A tryptophan on one strand of a beta sheet is the landmark of this site, with a phenylalanine beside it and proline-bearing loops nearby. The target is a VOC family protein from Sphingorhabdus sp., and the binder is a helical minibinder of 73 residues. All structures and binding outcomes here come from computation, not measurement.

Target sequence: MSDLGFTHIALVCSNADKTIEFYRRFADMTVIHDRRDPNGRVFWLSDLNRAFAIVFIERTNGEAPLGPLGHLGVCLKSKDEVDNRITAARELGYIVSDPEESGPPVGYWAFVADPDGHTLELSYGQEVQLHVEKAL

Starting binder: SEAQRKRTEGAIKANMARVMLMRLERAPGASPELIRSLRARVERLLSLPKDERYALAGAQSQPFEDAYYDFYR

The binder begins with helix 1 lying across the target's W109, F111 and I95, while helix 3 reaches the target's P65–L69 loop and E100. Each design below is compared with the working design, the best one up to that point.

## Positions 7 and 50

Does R7I/K50E improve the fit with the target? No, predicted binding worsens. The binder's K50, on helix 3, forms a salt bridge with the target's E100, which R7 on helix 1 only grazes. The swaps remove two positive charges and put a negative one near that glutamate, so repulsion is a plausible cause, though the variant has no reliable pose to confirm it. The starting binder remains the working design.

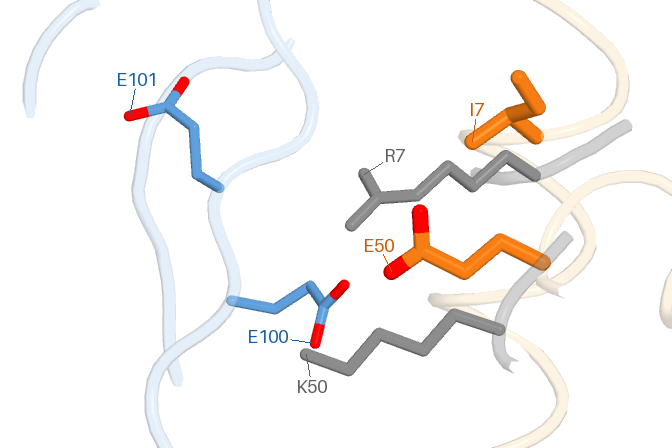
R7I/K50E near the target's E100 and E101, with old side chains gray, new ones orange and target residues blue. Each close-up shows one of several predicted models, with close polar atoms joined by dashes; the text follows the consensus of the predictions, so the two can differ.

## Positions 8 and 15

Is binding gained or reduced with T8S/N15F? Gained, by prediction. The binder's N15, midway along helix 1, rests against the target's S97, W109 and F111. The pose shifts, and F15 contacts a broader, largely nonpolar patch: the target's I95, V96, S97, F111, V112, A113 and T119. S8 makes only light contact, where T8 sat against the target's S102 and V106. The binder's K50 now pairs with the target's D98, which R18 releases. Burying the ring probably drives the gain, although neither swap is tested alone. Both enter the working design.

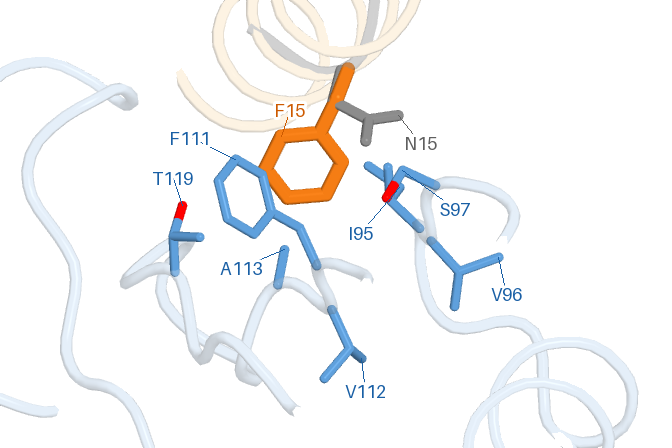
N15F among the target's I95, F111, A113 and T119, with the old binder laid onto the new pose.

## Positions 8 and 72

Would the binder bind better or worse after S8V/Y72V? Neither, it should be similar. V8 settles against the target's E100 and W109, which serine only brushes. Near the end of helix 3, V72 keeps the tyrosine's contact with the target's A64 but loses P65. These changes may cancel, or both may matter little. The working design stays as it is.

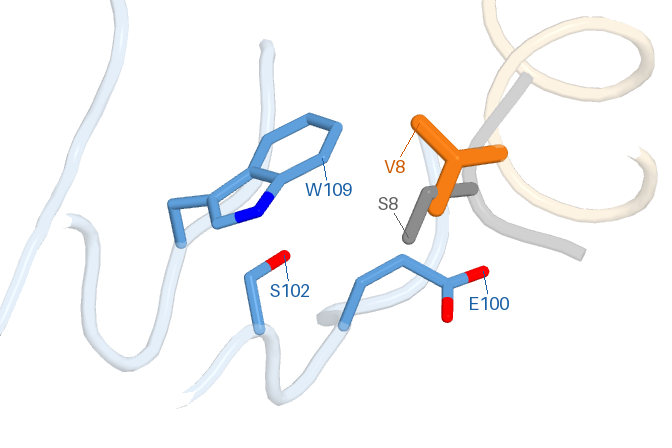
S8V beside the target's E100, S102 and W109.

## Positions 7 and 50 revisited

Is R7Y/K50N a help, a hindrance or neither? A hindrance, the prediction says. In the working design, the binder's R7 forms a salt bridge with the target's E100, and K50 forms one with D98. Y7 still leans on E100 but has no charge, and the shorter N50 hardly reaches D98. A new hydrogen bond from the binder's S8 to E100 apparently cannot replace the two ion pairs. Neither swap is kept.

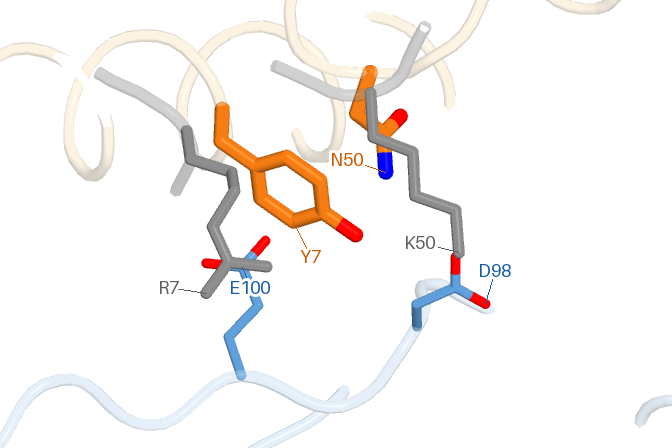
R7Y/K50N facing the target's D98 and E100.

## Positions 15 and 26

Is the F15V/R26G variant a stronger binder than the working design? No, it is predicted to be far weaker. No dependable pose emerges, so only the old contacts can guide an explanation. Valine is probably too short to cover the patch that F15 occupies around the target's F111. Glycine removes the side chain with which R26 hydrogen-bonds to the backbone of the target's P115, and it may also loosen helix 1. Both swaps are dropped.

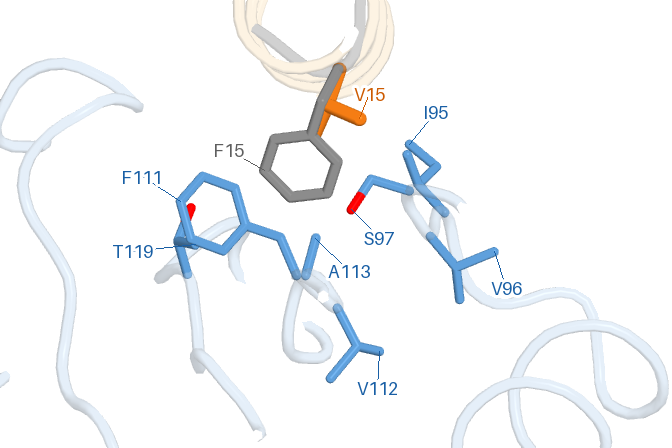
F15V near the target's I95, F111 and T119, with the variant laid onto the earlier design's pose.

## Positions 15 and 18

Does F15L/R18K make the interface more complementary? No, computed binding worsens sharply, and the placement becomes uncertain. Leucine is hydrophobic but lacks the flat face and reach of F15, which suggests that the target's sheet needs shape as well as nonpolar surface. The binder's R18 lies against the target's I95 and hydrogen-bonds to the V96 backbone, and lysine may not reproduce that despite its like charge. The working design is unchanged.

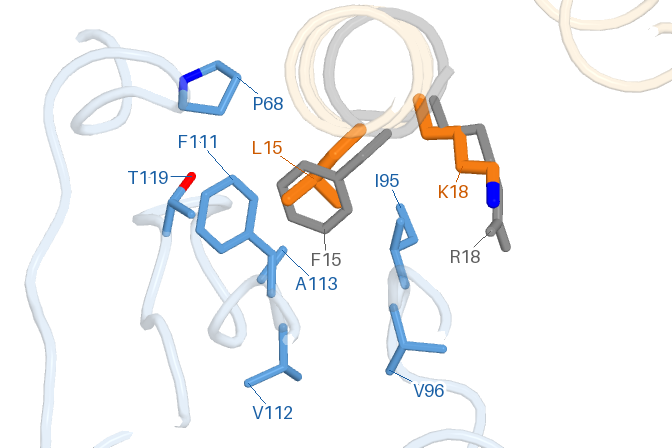
F15L/R18K by the target's I95, V96, F111 and A113.

## Positions 15 and 18 revisited

Is binding gained or reduced with F15Y/R18M? Gained, in the model. Y15 keeps most of the phenylalanine's packing and adds hydrogen bonds to the target's T119 and the backbone of A113. The patch thus offers polar partners for a hydroxyl at the ring's tip. M18 gives up the arginine's bond to the target's V96 but stays on I95, a suitable neighbor for a flexible nonpolar chain. The hydroxyl is the likelier source of the gain, but the swaps arrive together and both are carried forward.

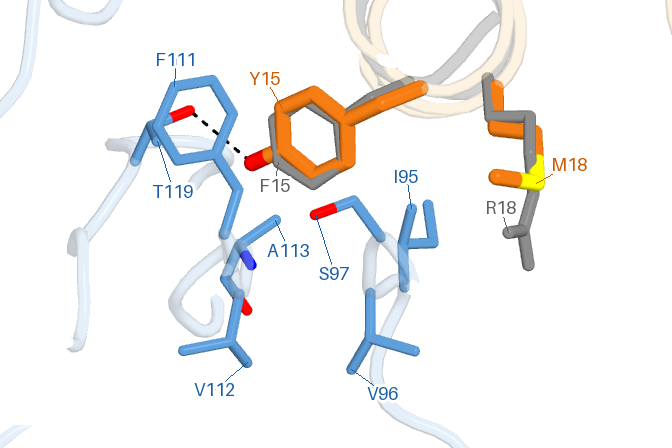
F15Y/R18M against the target's I95, V96, F111, A113 and T119.

## Positions 15 and 23

Should binding be better or worse after Y15N/R23Y? Much worse, apparently, with no trustworthy pose predicted. Asparagine can hydrogen-bond, but it probably cannot span the patch to the target's A113 and T119 as Y15 does. Farther along helix 1, R23 contacts the target's P65 and P68 and bonds to the backbone at L66 and G117, an arrangement that a tyrosine may be unable to copy. The pair is discarded.

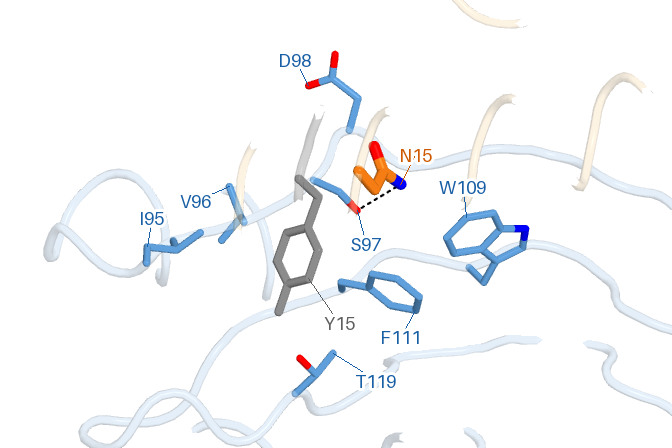
Y15N near the target's I95, S97, W109, F111 and T119.

## Another pair at 15 and 18

What is the verdict on Y15I/M18W for binding the target? A large hindrance, as modelled. Isoleucine has neither the ring that lies against the target's F111 nor the hydroxyl that reaches T119. Tryptophan is much bulkier than M18 and might crowd the target's I95. The complex is too uncertain to check either idea, and the working design keeps Y15 and M18.

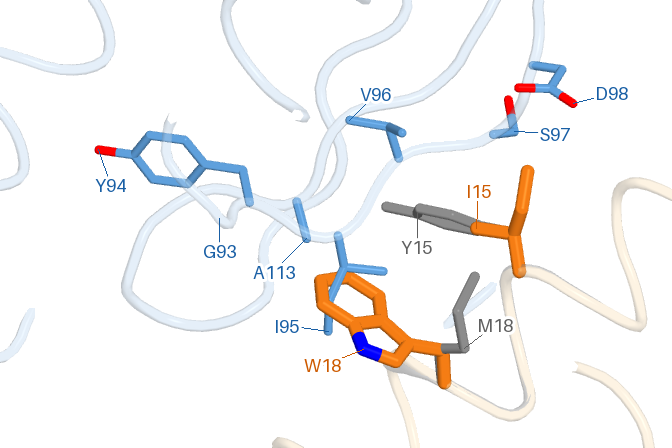
Y15I/M18W near the target's I95, V96, S97 and A113, with the variant laid onto the earlier design's pose.

## Positions 15 and 50

Does the Y15N/K50R variant bind more strongly than the working design? No, far more weakly by prediction, and again without a credible pose. Arginine preserves the charge that K50 offers the target's D98, so it looks like the milder swap. Y15N has now fared badly with two different partners, which points toward the loss of the tyrosine's packing and hydrogen bonds. Neither swap is adopted.

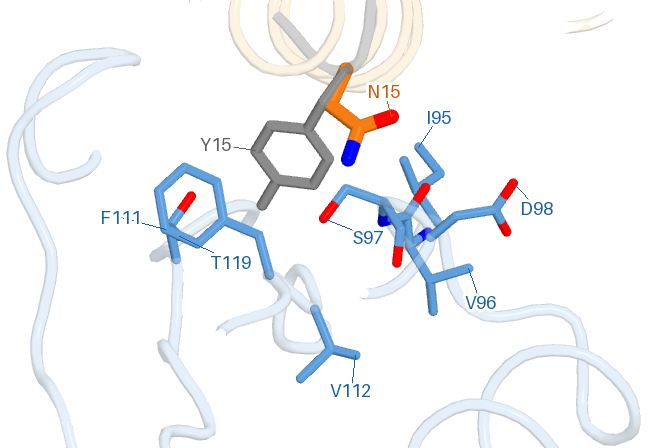
Y15N by the target's I95, F111 and T119, with the variant laid onto the earlier design's pose.

## Positions 7 and 18

Does R7T/M18F improve complementarity with the target? No, binding is expected to worsen. The short, neutral T7 scarcely meets the target's E100, so the arginine's salt bridge disappears. F18 rests on the target's I95 just as methionine does, and finds no new partner. The lost ion pair is the more visible explanation, consistent with the earlier designs that remove R7. The working design stands.

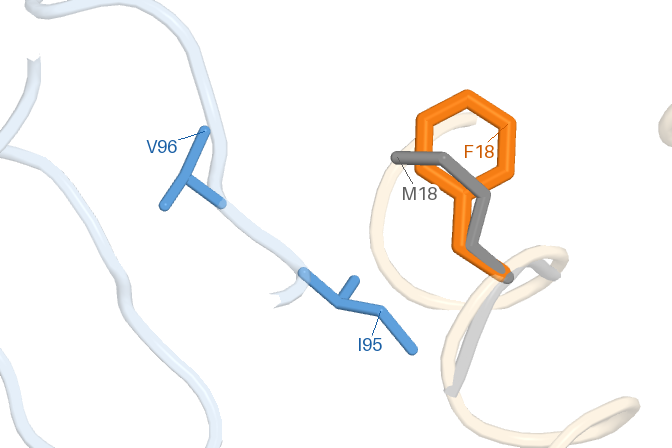
M18F next to the target's I95 and V96.

## Positions 16 and 19

Is binding gained or reduced with M16R/V19S? Reduced, the calculation suggests. The binder's M16, on helix 1, covers the target's P68 and L69, whereas R16 keeps only P68. V19 has just glancing contacts with the target's I95, A113 and G117, and S19 sits equally lightly by P68 and I95. Both swaps bring polar groups into mostly nonpolar surroundings, where shedding water is probably costly. They are set aside.

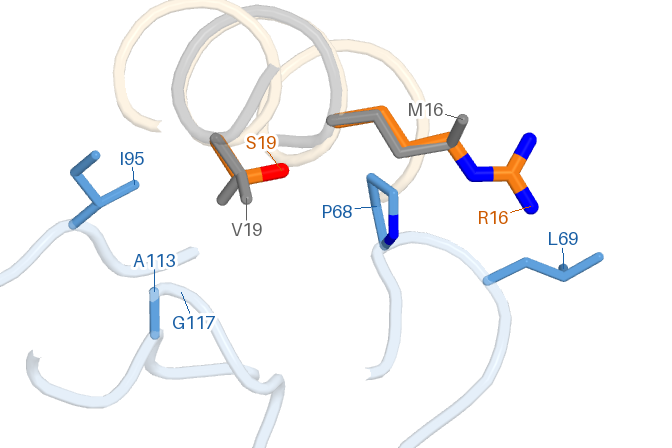
M16R/V19S near the target's P68, L69, I95, A113 and G117.

## Positions 8 and 60

Would the binder do better or worse with S8T/Q60N? Better, it is predicted. Restoring the original threonine keeps the serine's hydrogen bond to the target's S102, and the extra methyl group allows packing against S102 and W109. The binder's A11 also moves from the target's E100 to W109. Position 60, on helix 3, has no lasting target contact before or after, so the contacts cannot explain any part it plays. Both swaps join the working design.

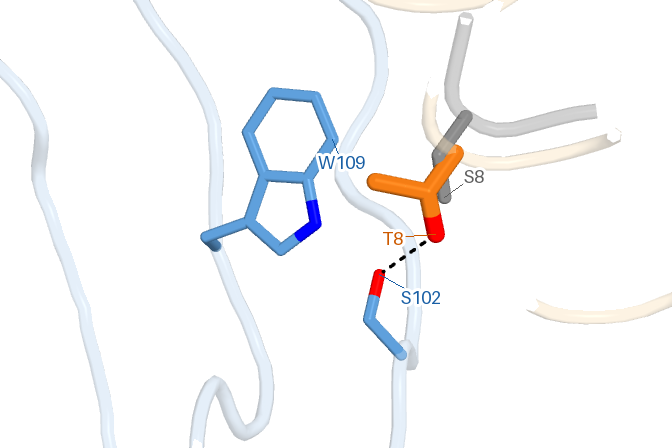
S8T beside the target's S102 and W109.

## Positions 15 and 20

Does Y15F/M20A help binding, hinder it or neither? It hinders greatly in the prediction, which yields no secure pose. F15 lacks the hydroxyl that bonds to the target's A113 and T119, and alanine removes most of the side chain that M20 lays on the target's P68. Phenylalanine serves well in earlier designs, so the lost proline contact may matter considerably, though the two effects cannot be separated. Y15 and M20 stay.

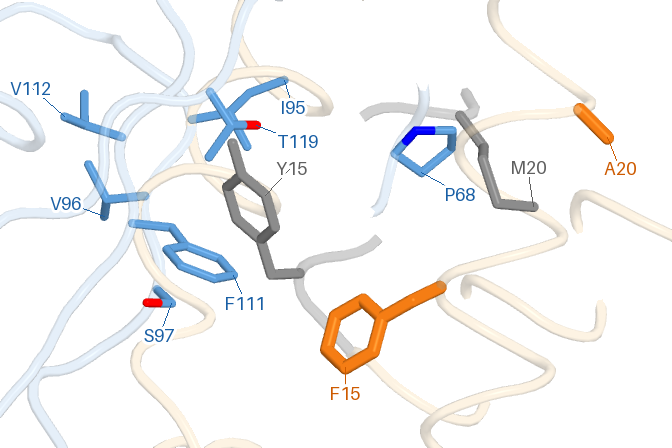
Y15F/M20A near the target's P68, I95, F111 and T119, with the variant laid onto the earlier design's pose.

## Positions 4 and 23

Is the Q4R/R23H variant a stronger binder than the working design? Yes, stronger as computed. At the start of helix 1, Q4 only skims the target's E101–G103 stretch, while the longer R4 lies against S102 and G103. R23 by now contacts just the target's P65, whereas H23 meets P65, G67 and G117 and hydrogen-bonds to the G117 backbone. A compact polar ring seems to suit these glycines, whose backbones are easy to approach. Either swap could account for the gain, and both are kept.

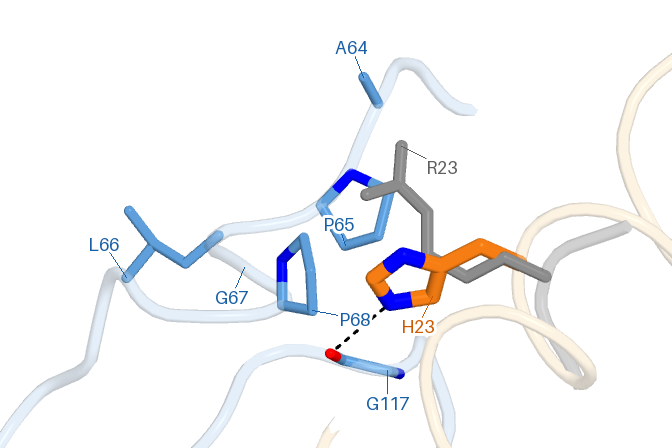
R23H among the target's P65, G67, P68 and G117.

## Positions 19 and 54

Does V19G/Y54R give a better match to the target? No, predicted binding worsens greatly. V19 now rests on the target's P68, which glycine hardly reaches, and a glycine in mid-helix may also destabilize helix 1. On helix 3, R54 trades the tyrosine's hydrogen bond to the target's E100 for a salt bridge. However, the binder's K50 loses its bridge to D98, and I12 leaves the target's F111. The new ion pair apparently cannot offset these losses, and neither swap is retained.

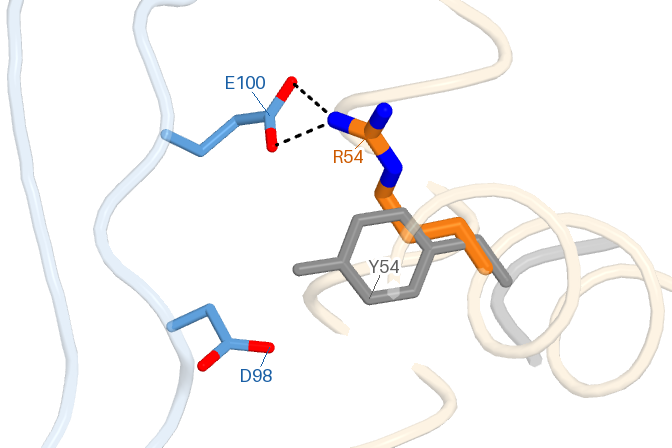
Y54R facing the target's D98 and E100.

## The resulting binder

The best design overall is the one produced by Q4R/R23H. It differs from the start by Q4R/N15Y/R18M/R23H/Q60N and is predicted to bind far better, with a confidently modelled interface.

Final binder: SEARRKRTEGAIKAYMAMVMLMHLERAPGASPELIRSLRARVERLLSLPKDERYALAGANSQPFEDAYYDFYR

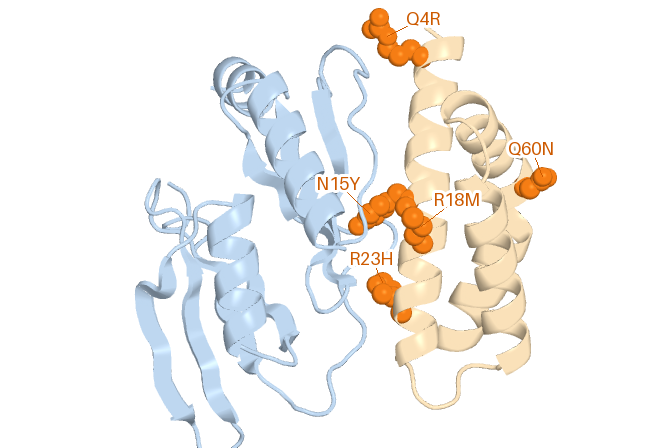
The whole final complex, with the target pale blue, the binder pale orange and side chains that differ from the start as orange spheres.

## What does this target want?

The predictions favor, above all, an aromatic ring at binder position 15, against the target's I95, V96, S97 and F111. Tyrosine is the preferred choice, with its hydroxyl reaching the target's T119.

Around that anchor they favor nonpolar side chains: the binder's A11 and I12 on the target's W109, M18 and M22 on I95, and M16, V19 and M20 on P68, joined there by Y68 and Y69. Toward the ends of helix 1, the favored design has R4 and T8 at the target's S102, and H23 and R26 bonding to the target's backbone at G117 and P115. Positive charges meet the target's acidic loop, with the binder's R7 at E100 and K50 and R53 at D98.

The modelled outcomes argue against swapping the ring at 15 for a small or aliphatic residue, removing the positive charges at 7 and 50, and placing polar or very small side chains at 16, 19 and 20. Every swap here comes paired with another, so these preferences for single positions remain inferences.